The target is a carrier domain-containing protein from Bacteroidota.

Target sequence: MDTLNRLRELLMPVLGITSIDEIKPDSALVKDLGAESIDFVEILYLIETEMGVKIKIQEIAMTEYSSDGSNLQNGKITGEIAEKLNRDFNTSRFCEGMTVKELFESFTVMDFATIIDKKRNSH

Starting binder sequence: SNILAEFLAYFLGFGGEEVVEEFAQSPEAERIAERIADNLQEADRGAGRLSPEEKQILQDRREELLEKYGDDPDSFEAYADEFIEAIVRVAAQQ

The two are predicted to dock like this:
Amino acid sequence: MDTLNRLRELLMPVLGITSIDEIKPDSALVKDLGAESIDFVEILYLIETEMGVKIKIQEIAMTEYSSDGSNLQNGKITGEIAEKLNRDFNTSRFCEGMTVKELFESFTVMDFATIIDKKRNSH
Amino acid sequence: SNILAEFLAYFLGFGGEEVVEEFAQSPEAERIAERIADNLQEADRGAGRLSPEEKQILQDRREELLEKYGDDPDSFEAYADEFIEAIVRVAAQQ
């Protein structure tokens, strides 16, 4: 089973969703599916134990897209960061001036599957 | 401001935008954020699956901590530490 579909199945019991059709590839985990920080605690655990991939919180925070950790202008991503994100996630959704909150709230199931695949394939 | 600090404050539901930004601009923000991220990750591994009752306990605790600390950027470390302690406590009762 591919990463995207395995993740969609994993999310159902965590989020209390009973129909897999409610969890689309472009569904935002927070904005559309209502995931909260407590749910992410469980999701990261389940990805590690059921999919064999350890994802650090720093990776979800996108710290690797900042060259020195001082990355944001007034809490907002730069055009350079937006270009890297769009390239890595095969999208055009990320824009200069987005806040960390906006970025994370719009983070989709497909985006998360991309992170999982990236970690899996970096071996 | 530090991206991990901004993220963690948002992720843990701490304060409003102005409080979060003031914390994230502090000279200690990076050190605190890295320590909290590591501790949260370790507590997560210890807790495992969470029942609906356990999630409710943690949600209630977060609300208490937000009332106590949520308007003070200097309190993020205490807020986050006490929430992580709650995760560890829940895991110990499994």

All structures and binding outcomes here are computed predictions, not measurements.

## Design 1: Glu6Tyr

Glu6, in the binder's first helix, rests against target Leu72 and Val100. Would you expect Glu6Tyr to improve, impair, or maintain binding?

Prediction: Likely improves, by a large margin. Tyrosine keeps both contacts and reaches target Asn74 and Gly75, hydrogen bonding to their backbones. Binder Ser1 and Asn2 also gain hydrogen bonds. An aromatic ring probably suits this nonpolar patch better than a carboxylate does. The mutation is carried forward.

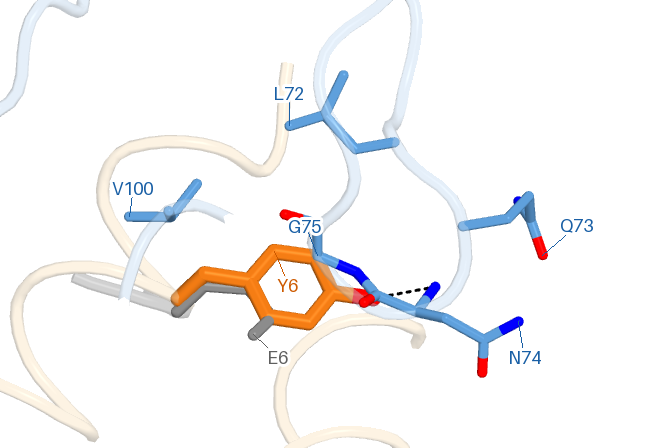
Glu6Tyr, with the old side chain gray, the new one orange, and target residues including Leu72, Asn74, Gly75 and Val100 blue. Each close-up shows one of several predicted models, with close polar atoms joined by dashes; the text goes by what most predictions agree on, which may be fewer bonds.

## Design 2: Glu21Tyr

In the binder's second helix, Glu21 touches target Asn74 and hydrogen bonds to its backbone. Does Glu21Tyr retain less affinity than the best design so far?

Prediction: Yes, it retains less. Tyr21 still hydrogen bonds to target Asn74, but binder Tyr6 loses its hold on that residue, suggesting that the tyrosines compete. Glu21 stays.

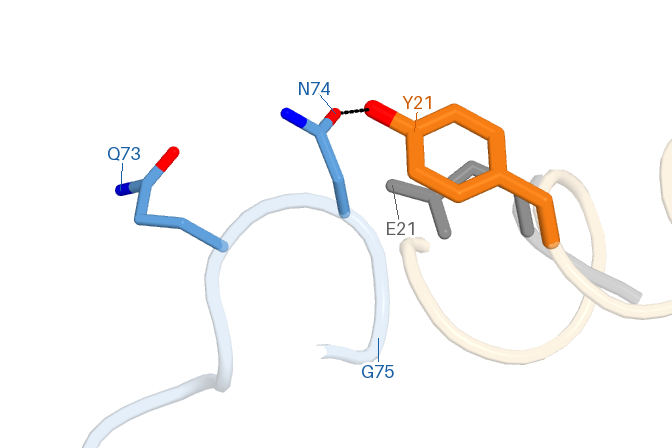
Glu21Tyr beside target Gln73, Asn74 and Gly75.

## Design 3: Asp44Ala

Asp44, in the binder's third helix, lies against target Val41. Would Asp44Ala be preferred over the best design so far?

Prediction: Yes, it binds better. Alanine keeps the valine contact, although binder Phe11 loses a backbone hydrogen bond to target Ser37. The likely benefit is that a charged group no longer has to shed water beside a hydrophobic side chain. Ala44 is carried forward with Tyr6.

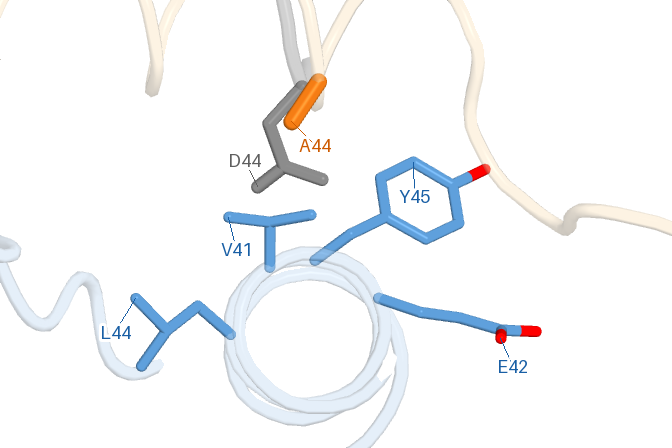
Asp44Ala near target Val41, Glu42, Leu44 and Tyr45.

## Design 4: Phe83Tyr

Phe83, in the binder's fifth helix, contacts target Ile38. How does Phe83Tyr look for binding?

Prediction: Unremarkable, with binding about unchanged. Tyrosine only grazes target Ser37 and Ile38, and its hydroxyl finds no hydrogen bond across the interface. Phe83 stays.

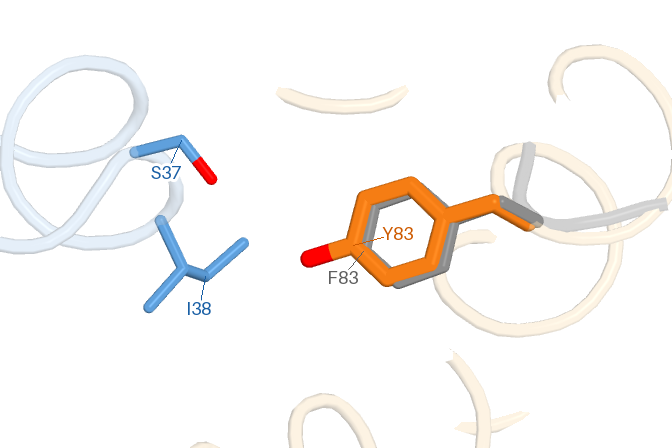
Phe83Tyr beside target Ser37 and Ile38.

## Design 5: Leu4Met

Leu4, in the binder's first helix, leans on target Gln58. Is binding worse or better with Leu4Met?

Prediction: Worse. Methionine additionally reaches target Ile57 and Ala61, while binder Ala37 loses its contact with Ile57. The longer, more flexible chain may disturb its neighbor's packing, so Leu4 is retained.

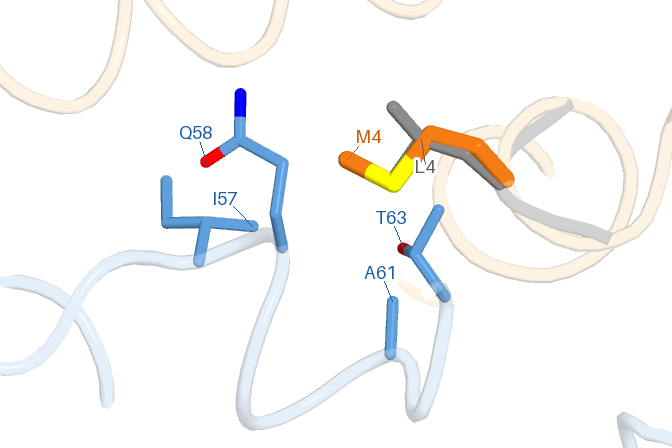
Leu4Met among target Ile57, Gln58, Ala61 and Thr63.

## Design 6: Tyr10Arg

Further along that binder helix, Tyr10 lies against target Lys101. Is Tyr10Arg likely to improve, impair, or maintain binding?

Prediction: Likely impairs, and severely. Arginine puts a positive charge close to the positive lysine, making repulsion the probable cause. Binder Ser1 and Asn2 also lose hydrogen bonds to the target. Tyr10 stays.

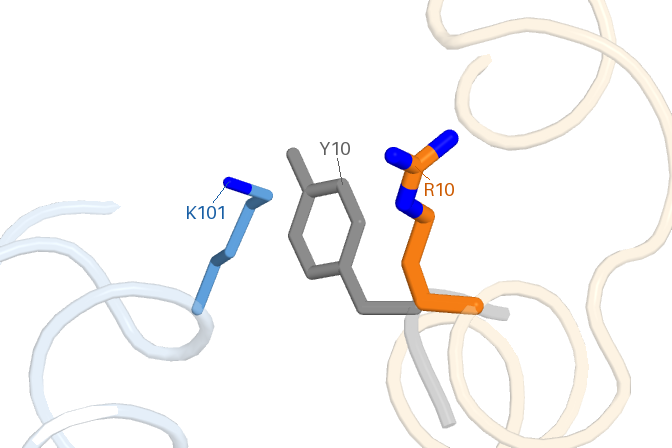
Tyr10Arg next to target Lys101.

## Design 7: Gln41Asn

Gln41, in the binder's third helix, touches target Lys56 and Ile57 and hydrogen bonds to the backbones of Ile55 and Ile57. Does Gln41Asn retain less affinity than the best design so far?

Prediction: No, it holds more. Asparagine trades the bond to target Ile55 for one to Gln58. Binder Phe11, Ala37 and Ala44 gain contacts with target Ile57, Gln58 and Leu44, respectively. The shorter amide may let the surfaces settle together, outweighing a lost salt bridge between binder Arg49 and target Glu42. Asn41 joins Tyr6 and Ala44 in the best design so far.

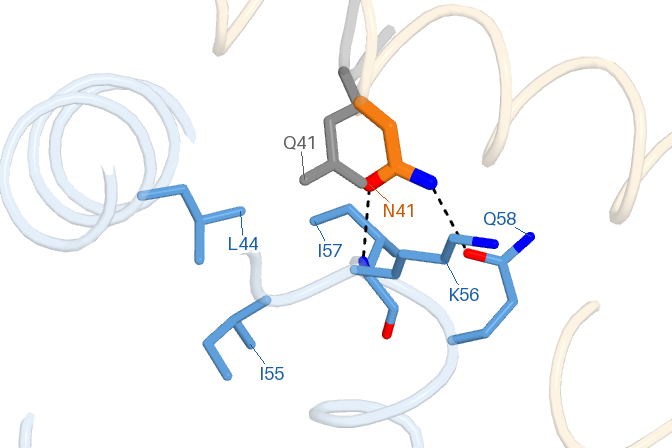
Gln41Asn alongside target Ile55, Lys56, Ile57 and Gln58.

## Design 8: Gln25Thr

From the binder's second helix, Gln25 hydrogen bonds to target Gln73 and the backbone of Leu72. Would Gln25Thr be preferred for engaging the target?

Prediction: No; neither version binds clearly better. Threonine loses both bonds and only brushes target Leu72. Those bonds may be worth little more than bonds to water. Gln25 stays.

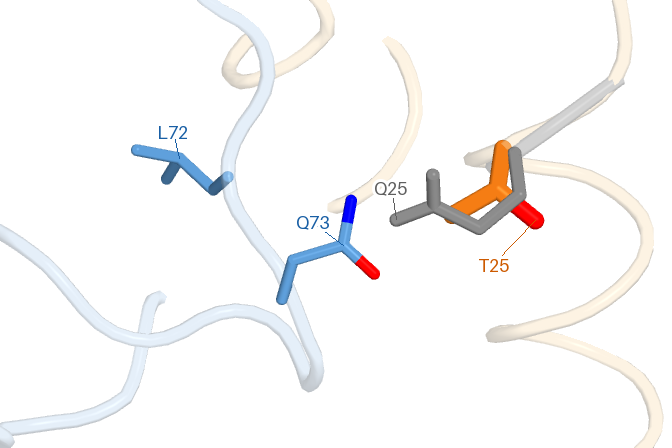
Gln25Thr near target Leu72 and Gln73.

## Design 9: Ile3Phe

Ile3, in the binder's first helix, nestles against target Thr63, Leu72 and Val100. How does Ile3Phe look for binding?

Prediction: Essentially unchanged. The ring adds contacts with target Met62, Ser66, Ile77 and Ile81, but binder Ala37 parts from target Ile57. Gains and losses may cancel, and Ile3 is kept.

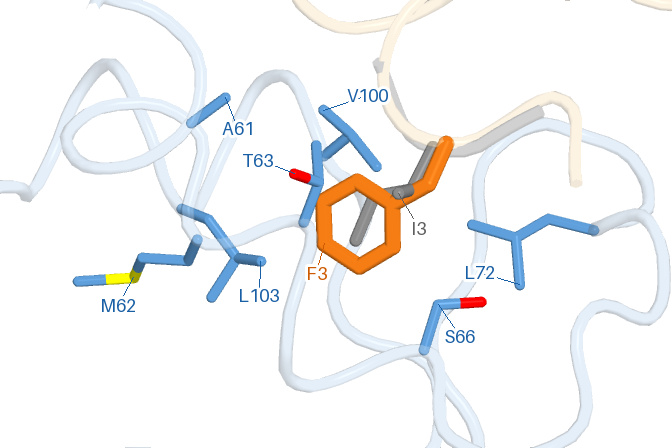
Ile3Phe among target Met62, Thr63, Ser66, Leu72 and Val100.

## Design 10: Phe11Leu

Phe11, also in the binder's first helix, meets target Ser37, Phe40, Ile57 and Phe104. Is binding worse or better with Phe11Leu?

Prediction: Neither; about the same. Leucine gives up target Ile57 but keeps both phenylalanines, and its backbone hydrogen bonds to Ser37. A smaller hydrophobic residue seems sufficient, though Phe11 stays.

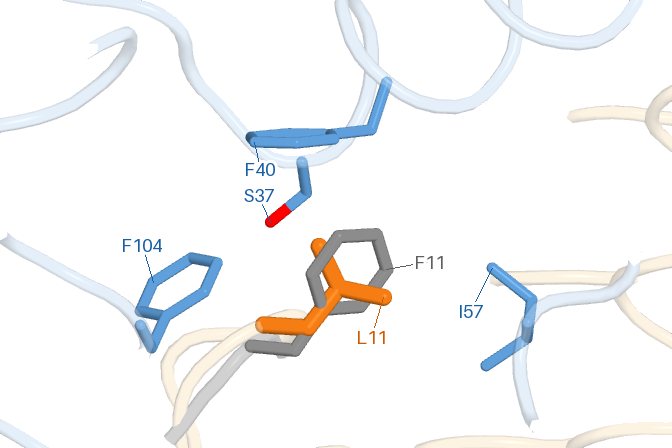
Phe11Leu facing target Ser37, Phe40, Ile57 and Phe104.

## Design 11: Tyr10His

Binder Tyr10 still rests on target Lys101. Would you expect Tyr10His to improve, impair, or maintain binding?

Prediction: Likely maintains. Histidine touches target Lys101, Phe104 and Glu105. Being mostly uncharged at neutral pH, it presumably escapes the repulsion that arginine meets. The mutation is not adopted.

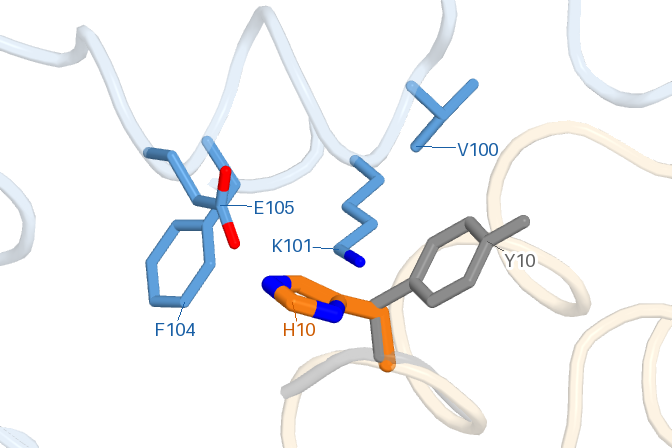
Tyr10His beside target Lys101, Phe104 and Glu105.

## Design 12: Ser1Tyr

At the binder's N-terminus, Ser1 hydrogen bonds to target Ser66 and touches Gly69. Does Ser1Tyr retain less affinity than the best design so far?

Prediction: Yes, it retains less. Tyrosine lies against target Asn74 and Gly75 instead, and binder Asn2 loses its bonds to target Asn71 and Leu72. The bulky ring appears to reposition the terminus. Ser1 stays.

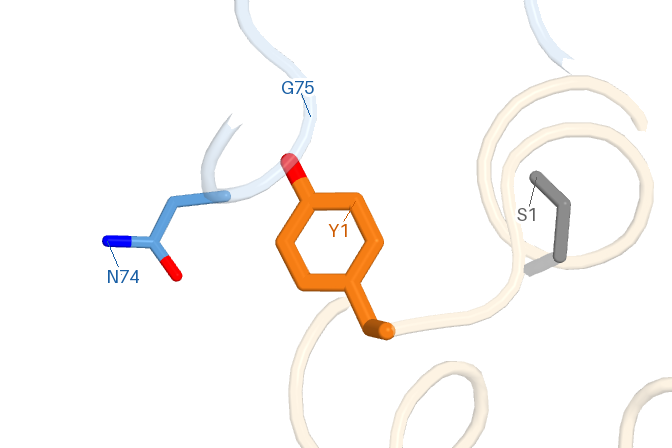
Ser1Tyr near target Asn74 and Gly75, with the old binder overlaid on the new pose.

## Design 13: Tyr10Asn

Tyr10Asn replaces the binder ring beside target Lys101 with a small amide. Would this variant be preferred over the best design so far?

Prediction: No; the two bind about equally. Asparagine still touches the lysine, suggesting that avoiding positive charge matters more here than having a ring. Tyr10 remains.

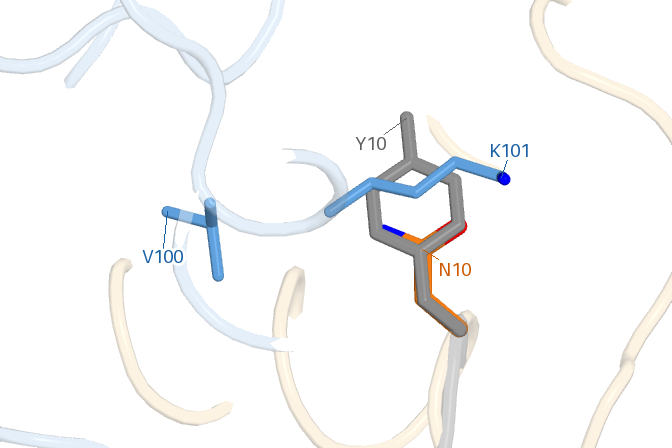
Tyr10Asn next to target Val100 and Lys101.

## Design 14: Asn2Tyr

Asn2, just before the binder's first helix, makes backbone-mediated hydrogen bonds with target Asn71 and Leu72. How does Asn2Tyr look for binding?

Prediction: Poor; binding deteriorates. Tyrosine touches target Leu72 and Gly75 but makes neither bond, and binder Tyr6 loses contact with Leu72. Bulk seems a poor substitute for a small polar residue along this target loop. Asn2 stays.

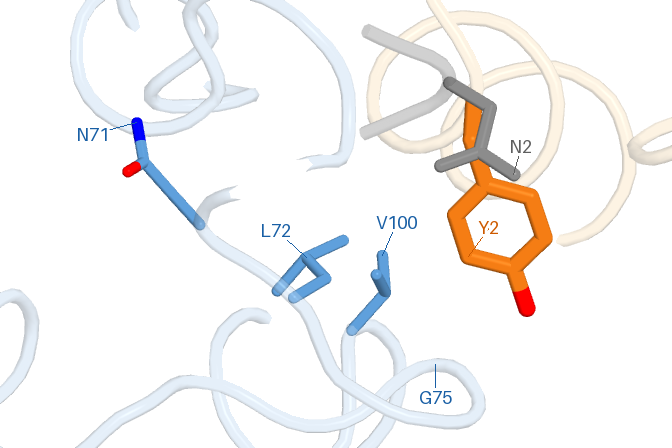
Asn2Tyr beside target Asn71, Leu72 and Gly75.

## Design 15: Arg62Lys

Arg62, in the binder's fourth helix, forms a salt bridge with target Glu36 and a hydrogen bond with Ser37. Is binding worse or better with Arg62Lys?

Prediction: Neither; roughly unchanged. Lysine makes neither interaction, and binder Gln59 loses its bond to target Glu36. These polar links apparently contribute little overall. Arg62 is kept.

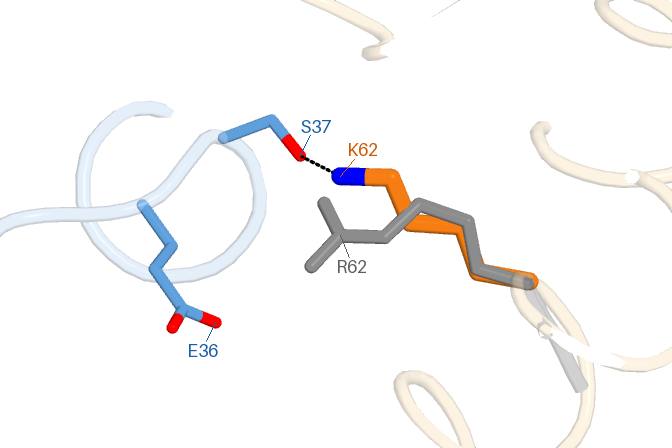
Arg62Lys near target Glu36 and Ser37.

## Design 16: Ala37Phe

Ala37, in the binder's third helix, sits against target Ile57 and Gln58. Is Ala37Phe likely to improve, impair, or maintain binding?

Prediction: Likely impairs, by a wide margin. Phenylalanine touches the same pair, but binder Glu34 and Asp38 lose their hydrogen bonds to target Gln58, and binder Ala44 parts from target Leu44. The ring probably wedges open a close fit. Ala37 stays.

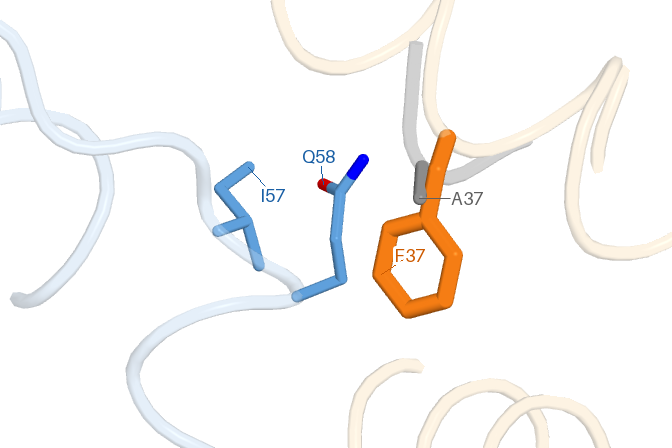
Ala37Phe against target Ile57 and Gln58.

## Design 17: Gly48Trp

Gly48, in a binder loop, only skims target Glu42 and Tyr45. Does Gly48Trp retain less affinity than the best design so far?

Prediction: Yes, it retains less. Tryptophan makes the same faint contacts, while binder Arg49 loses its salt bridge with target Glu50 and binder Leu50 its packing against target Glu42. The loop may need glycine's backbone freedom. Gly48 remains.

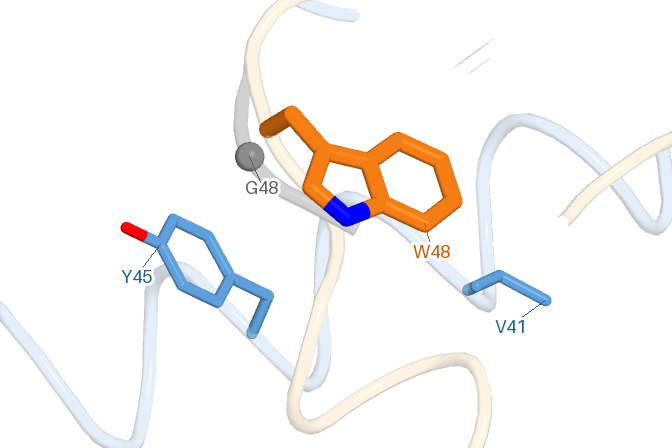
Gly48Trp near target Val41 and Tyr45.

## Design 18: Leu50Phe

In the same binder loop, Leu50 touches target Glu42 and bonds to it through its own backbone. Would Leu50Phe be preferred for engaging the target?

Prediction: No; neither has a clear edge. Phenylalanine lies against target Ile38 instead, perhaps an even trade of a hydrogen bond for hydrophobic contact. Leu50 stays.

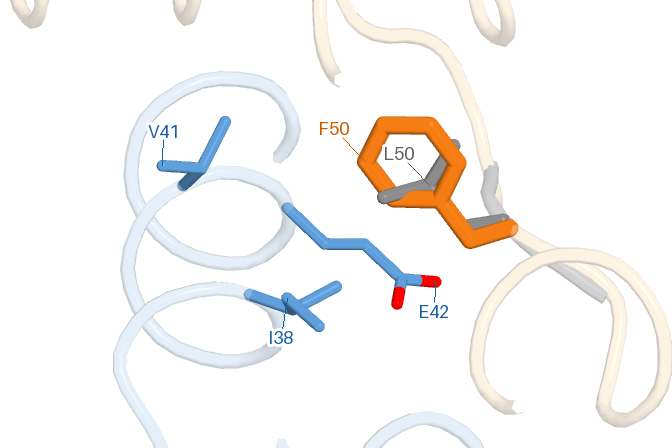
Leu50Phe beside target Ile38, Val41 and Glu42.

## Design 19: Gln25Arg

Binder Gln25 still hydrogen bonds to target Leu72 and Gln73. How does Gln25Arg look for binding?

Prediction: Unremarkable, with little change. Arginine finds no lasting partner, and binder Tyr6 and Glu21 lose their bonds to target Asn74. The contacts do not explain why these losses are tolerated. Gln25 is kept.

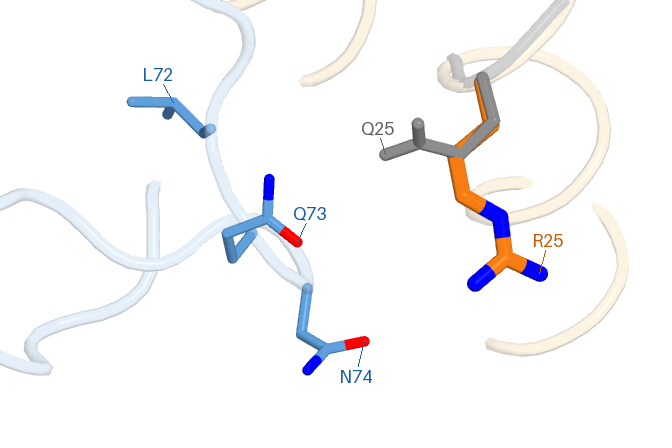
Gln25Arg near target Leu72, Gln73 and Asn74.

## What the predictions favor

Design 7 is the best overall. It combines Glu6Tyr, Asp44Ala and Gln41Asn, has a confidently modelled interface, and is predicted to bind far better than the starting binder.

Final binder sequence: SNILAYFLAYFLGFGGEEVVEEFAQSPEAERIAERIADNLNEAARGAGRLSPEEKQILQDRREELLEKYGDDPDSFEAYADEFIEAIVRVAAQQ

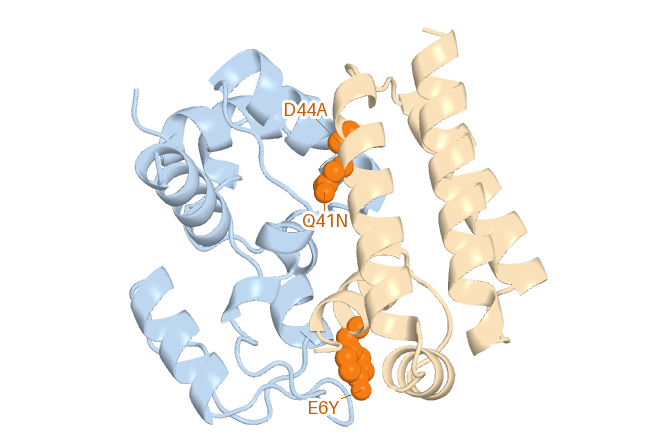
The final complex, with the target pale blue, the binder pale orange, and side chains that differ from the start as orange spheres.

The predictions favor a hydrophobic face on the binder's first helix. Tyr6 covers target Leu72 and Val100 while bonding to the nearby loop backbone, and binder Phe7 and Phe11 meet the patch around target Ile57 and Phe104. On this helix, position 3 also accepts phenylalanine, position 11 leucine, and position 10 histidine or asparagine, while position 4 prefers leucine to methionine.

On the binder's third helix, they favor compact side chains: alanine at 37 and asparagine at 41 against target Ile57 and Gln58, and alanine at 44 against target Val41. Binder positions 25, 50, 62 and 83 tolerate the replacements tried.

Above all, the predictions argue against positive charge at binder position 10 and bulk at 37. They also disfavor aspartate at 44 and large aromatics in place of binder Ser1, Asn2, Glu21 or Gly48, where each ring tried costs other binder residues some of their contacts.